# Designing a nanobody against ChaB

The target was the cation transport regulator ChaB from Alphaproteobacteria: MTFRRNTELPESVKRCLPSPAQDIYRSAFNHTWQACRSPEARQALQRERLAHKVAWAAVRRRYEPDDGGWRPKH

The starting nanobody, numbered sequentially rather than by an antibody scheme, was: EVQLVESGGGVVQPGGSLRLSCAASGFTFGDYSYAWYRQAAGIERELIASILISGKAYYVDSVKGRFTISRDNSENTMYLQMNSLRAEDTGLYYCARSDIFSDRDVYWGQGTLVTVSS

All structures and binding outcomes here were computed, not measured.

## The loops facing the target's A41 to R49

We began with Y58S + S102R. The binder's Y58 lay against the target's P39, A41 and A44, while S102 made a backbone hydrogen bond to its R49. This pair tended to worsen predicted binding, so the starting design remained our reference, the best so far. No reliable pose emerged to explain why.

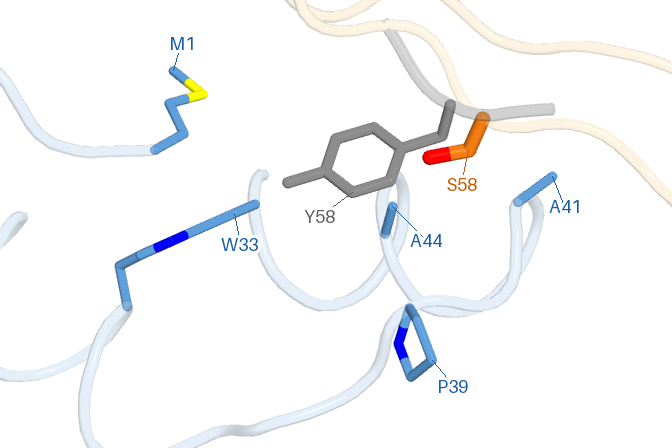
Y58S near target P39, A41 and A44, with the old side chain gray, the new one orange and target residues blue. Only one of the repeated predictions is pictured each time, with dashes for its possible hydrogen bonds; some don't hold up in repeat predictions, and the text doesn't count them.

Next came S33R + Y59F. S33 hydrogen-bonded to the target's E48, and Y59 grazed its A41. The mutant was predicted to bind worse and could not be placed with confidence. Arginine might have been too long for the space beside E48, despite the complementary charge.

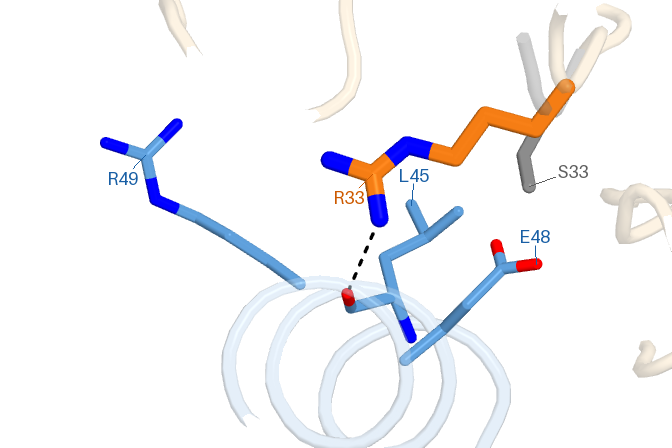
S33R beside target L45, E48 and R49.

In D31E + S50M, the original aspartate hydrogen-bonded to target E11 and S12, and the serine to the backbone of target A41. For modelled binding, the pair was detrimental. The pose was again uncertain, though longer side chains could have disrupted either close contact.

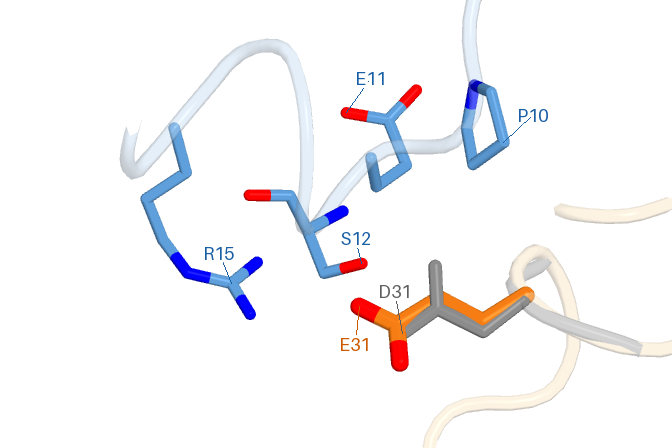
D31E laid onto the earlier pose, near target P10, E11, S12 and R15.

S50N + F101I changed that same serine, along with a phenylalanine that brushed target K53. Predicted binding held steady, and the reference stayed. N50 kept the bond to target A41 and the contact with L45, which may explain its tolerance. I101 found no lasting partner.

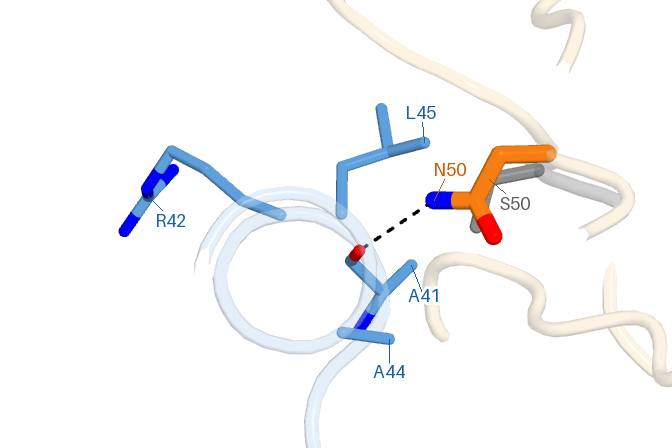
S50N among target A41, R42, A44 and L45.

## The rim, from target E11 to W56

Now consider T28I + D99E. T28 had no stable contact, and D99 bonded through its backbone to target R49. The pair improved predicted binding and became the reference. E99 kept that bond, I28 skimmed target E11 and R15, and the binder's D31 gained packing against target P10 and E11. CDR1 may have settled more snugly, but neither mutation could be credited alone.

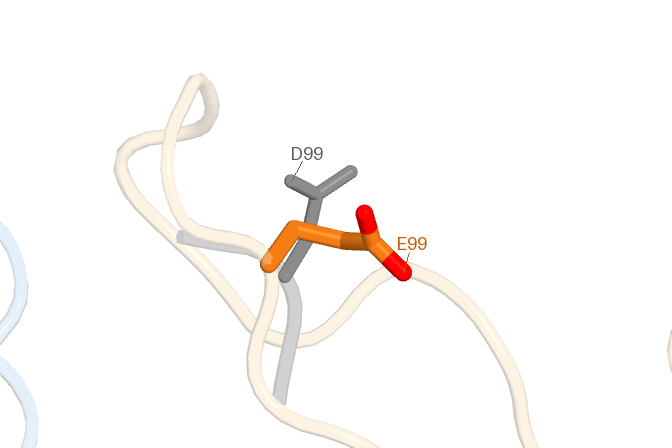
D99E, with no target residue close enough to be drawn.

F101Y added a hydroxyl to a ring that by then rested on target W56. This mutant was predicted to bind better and was carried forward. Tyrosine preserved the packing and added a hydrogen bond to W56. That likely explained the gain, even though the binder's S98 lost its bond to target R49.

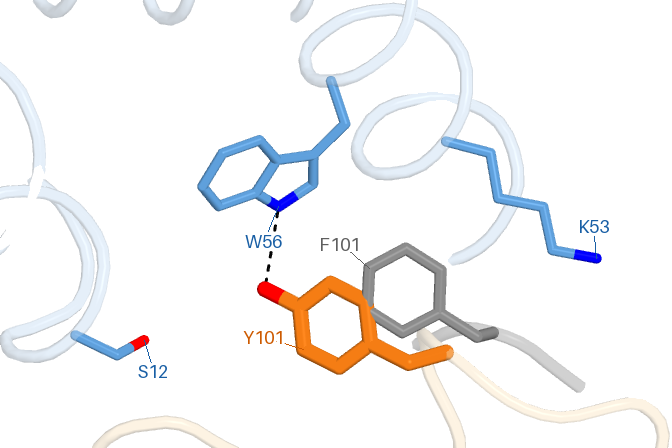
F101Y with target S12, K53 and W56.

## The target's N-terminus and the neighboring helix

Then came I53M + D105E. I53 touched target E48 and made a backbone bond to it, while D105 formed a salt bridge with target R49. For computed binding, the pair was beneficial, and both mutations were kept. M53 retained the backbone bond and reached target M1, F3 and P10, a hydrophobic patch suited to a flexible, nonpolar chain. E105 paired with target R42 instead. Either change could have helped.

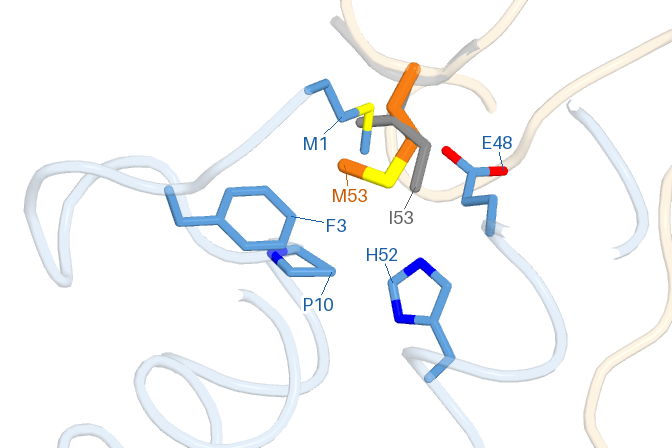
I53M with target M1, F3, P10 and E48.

S54Y + E105Q replaced a serine touching target M1 and the glutamate paired with target R42. Predicted binding deteriorated against the reference. Y54 met target F3 and E8, hydrogen-bonding to the latter's backbone, but Q105 had no steady partner. Losing the R42 salt bridge may have outweighed the new contacts.

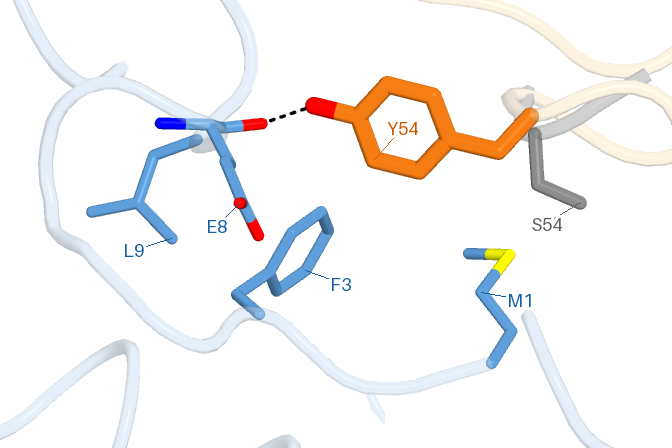
S54Y near target M1, F3, E8 and L9.

Take S33A + S54N, where S33 hydrogen-bonded to target E48 and S54 touched target M1. The pair greatly improved predicted binding and became the reference. A33 only grazed target L45 and E48, and N54 stayed on M1. Elsewhere, the binder's I28 gained packing against target S12, and its S98 against target L45. These modest shifts did not readily explain so large a gain, but the serine's hydrogen bond was evidently dispensable.

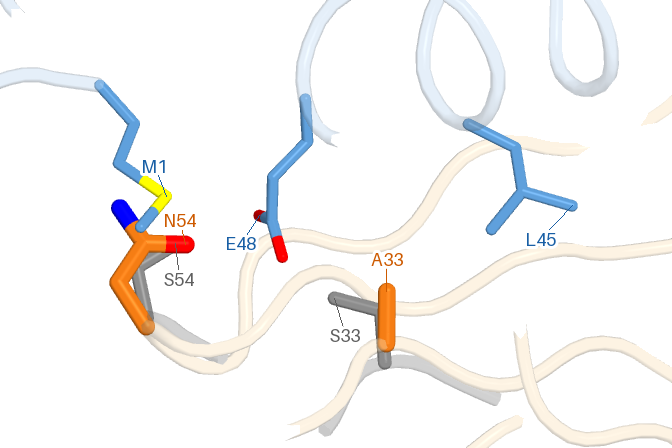
S33A + S54N with target M1, L45 and E48.

N54S + S98Q altered residues lying against target M1 and L45, respectively. The mutant was expected to bind worse. Both contacts survived, although the binder's R104 lost a backbone bond to target R49 while its I100 gained one. Asparagine may have mattered at 54, or glutamine may have shifted CDR3.

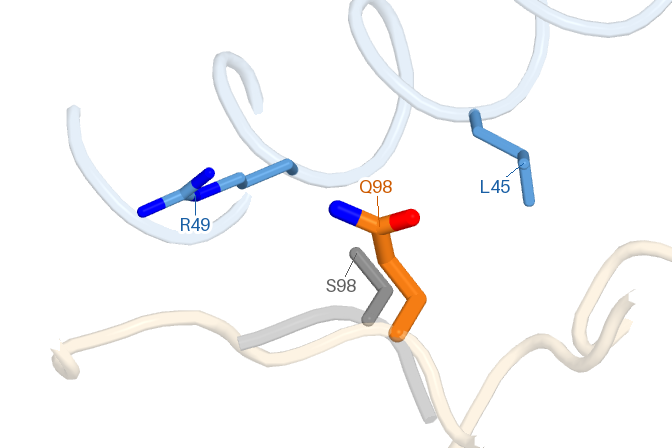
S98Q beside target L45 and R49.

In L52V + S98R, the leucine had nestled among target M1, W33, A44 and E48, and the serine against target L45. For predicted binding, this was strongly detrimental. V52 no longer reached M1 or W33, R98 sat near the target's positive R49, and the binder's E105 lost its links to target R42 and Q46. Lost packing and charge repulsion were both plausible causes.

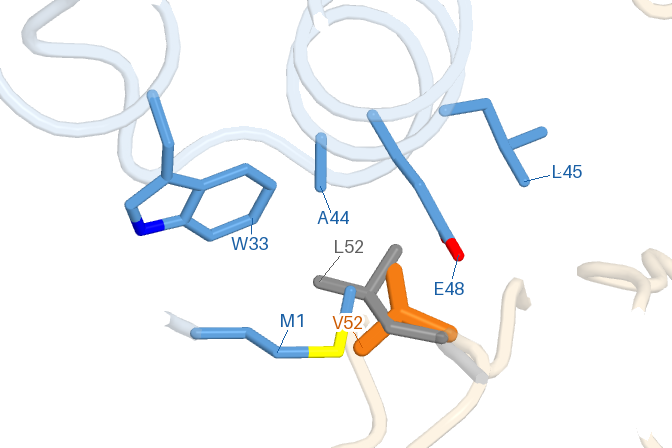
L52V among target M1, W33, A44 and E48.

S50D + N54L replaced the serine bonded to the backbone of target A41 and the asparagine on target M1. Modelled binding deteriorated sharply. L54 touched target M1 and F3, but D50 kept only target L45, and the binder's E105 again lost its partners. Aspartate normally cannot donate a hydrogen bond, and its charge probably suited this nonpolar spot poorly.

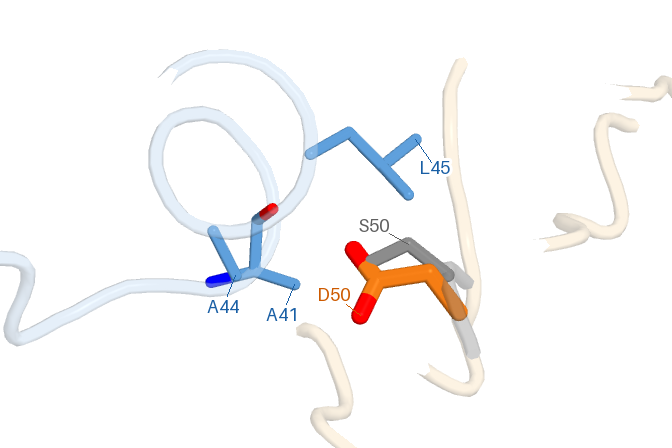
S50D near target A41, A44 and L45.

Consider M53I + N54S, which restored two starting residues. M53 had covered target M1, F3 and P10, with N54 also on M1. The pair greatly worsened predicted binding and left no dependable pose. A weaker hold on the N-terminal patch was a reasonable guess, although the starting design had docked with both residues.

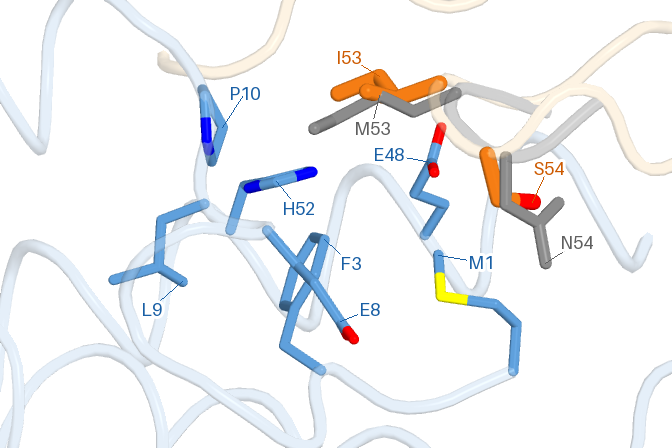
M53I + N54S with target M1, F3, P10 and E48.

## Around the helical face and its edges

Y101I + S102W changed the tyrosine that packed against and bonded to target W56, plus a serine just touching target R49. The mutant was predicted to bind worse. I101 made no persistent contact, and W102, for all its bulk, only brushed R49. Losing the ring and its hydroxyl was the likely cost.

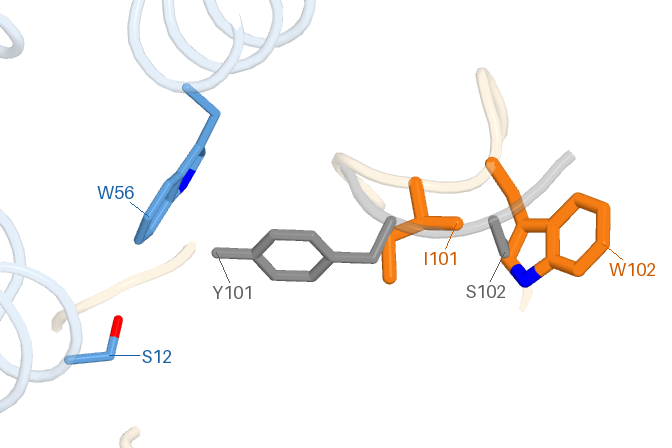
Y101I + S102W near target S12 and W56.

S50N + Y59R involved two neighbors of target A41: S50 bonded to its backbone, and Y59 grazed it. For computed binding, the pair was highly detrimental. Both contacts persisted, but the binder's I28 lost target S12, and its E105 lost target R42 and Q46. Since S50N had been tolerated earlier, suspicion fell on R59, though the background had changed.

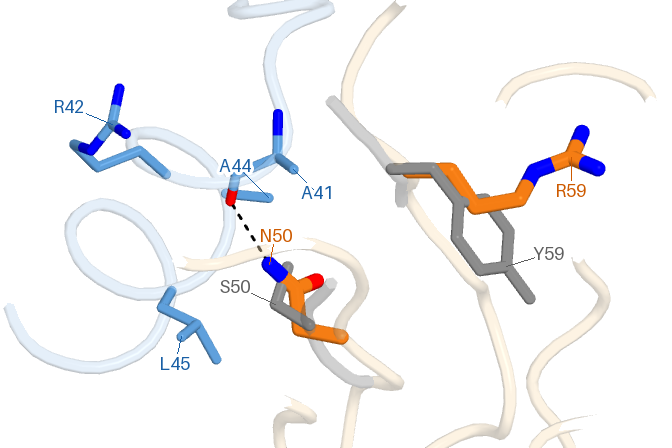
S50N + Y59R with target A41, R42, A44 and L45.

With I28T + M53V, the outgoing isoleucine lay on target E11 and S12, and the methionine on target M1, F3 and P10. Predicted binding fell far below the reference. T28 made only glancing contacts, and V53 held just target E48. Valine seemed too short for the hydrophobic patch, although the loss at 28 may also have counted.

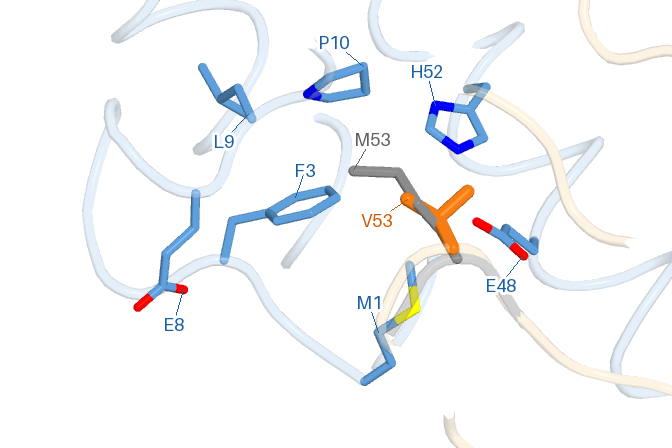
M53V with target M1, F3, P10 and E48.

Now take S98L alone, at the serine resting against target L45. It tended to leave predicted binding unchanged and was not adopted. L98 touched both target L45 and R49, while the binder's E105 lost its salt bridge to target R42. The gain and loss may have cancelled.

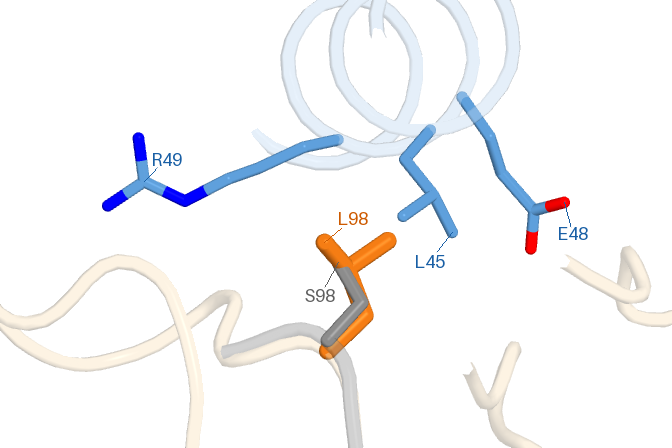
S98L beside target L45, E48 and R49.

I28L + E105R changed the isoleucine on target E11 and S12 and the glutamate linked to target R42 and Q46. The mutant was expected to bind worse. L28 kept the same partners, whereas R105 had none. Reversing the charge that had paired with R42 was the likelier cause.

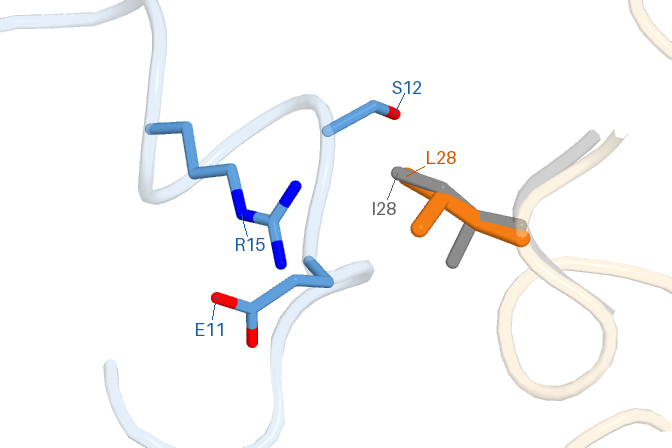
I28L near target E11, S12 and R15.

In S50V + V106I, the serine hydrogen-bonded to target A41, and V106 lightly touched target L45. For predicted binding, the pair was severely detrimental. V50 still lay against A41 and L45 but had no hydroxyl to offer, and I106 remained peripheral. The missing hydrogen bond probably mattered, as might the accompanying loss of binder E105's salt bridge.

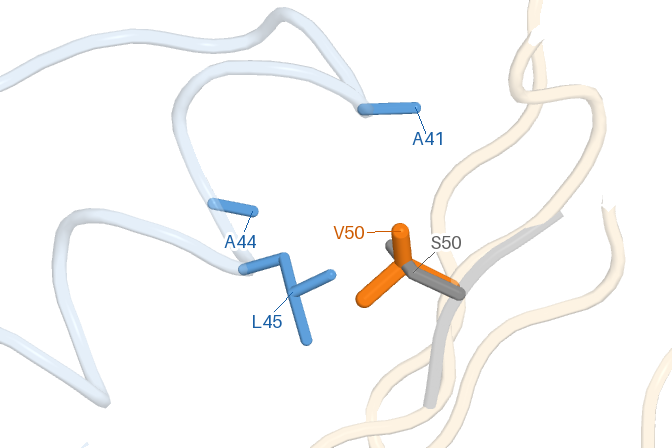
S50V among target A41, A44 and L45.

## The interface as a whole

The best design carried T28I + S33A + I53M + S54N + D99E + F101Y + D105E. It had a confidently modelled interface and was predicted to bind far better than the start.

Its sequence was: EVQLVESGGGVVQPGGSLRLSCAASGFIFGDYAYAWYRQAAGIERELIASILMNGKAYYVDSVKGRFTISRDNSENTMYLQMNSLRAEDTGLYYCARSEIYSDREVYWGQGTLVTVSS

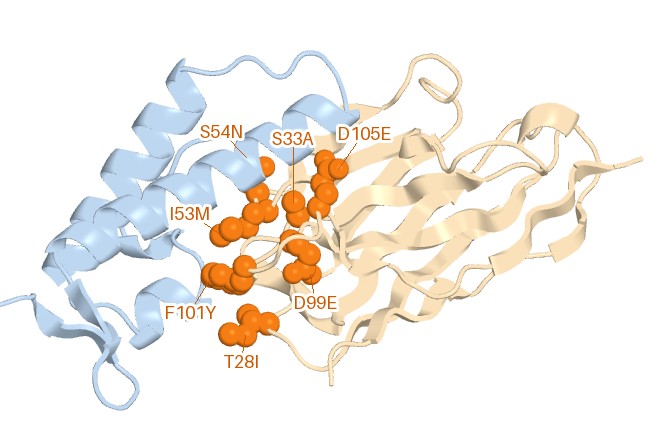
The final complex, with the target pale blue, the binder pale orange and side chains that differ from the start as orange spheres.

So what did this target want? In the binder's CDR2, the predictions favored hydrophobic reach: leucine at 52 for target M1 and W33, and methionine at 53 for target M1, F3 and P10. They favored a small, neutral hydrogen-bond donor at 50, facing the backbone of target A41. Alanine at 33 and asparagine at 54 were favored as a pair, as were isoleucine at 28 and glutamate at 99. The binder's D31, L47 and Y58 stayed on as supporting contacts.

In CDR3, the predictions favored tyrosine at 101 for target W56, the clearest single gain, and an acidic residue at 105 for target R42. They argued against shortening 52 or 53, removing the donor at 50 or the negative charge at 105, and placing arginine at 33 or 98. Each of those warnings, however, was inferred from mutations made in pairs.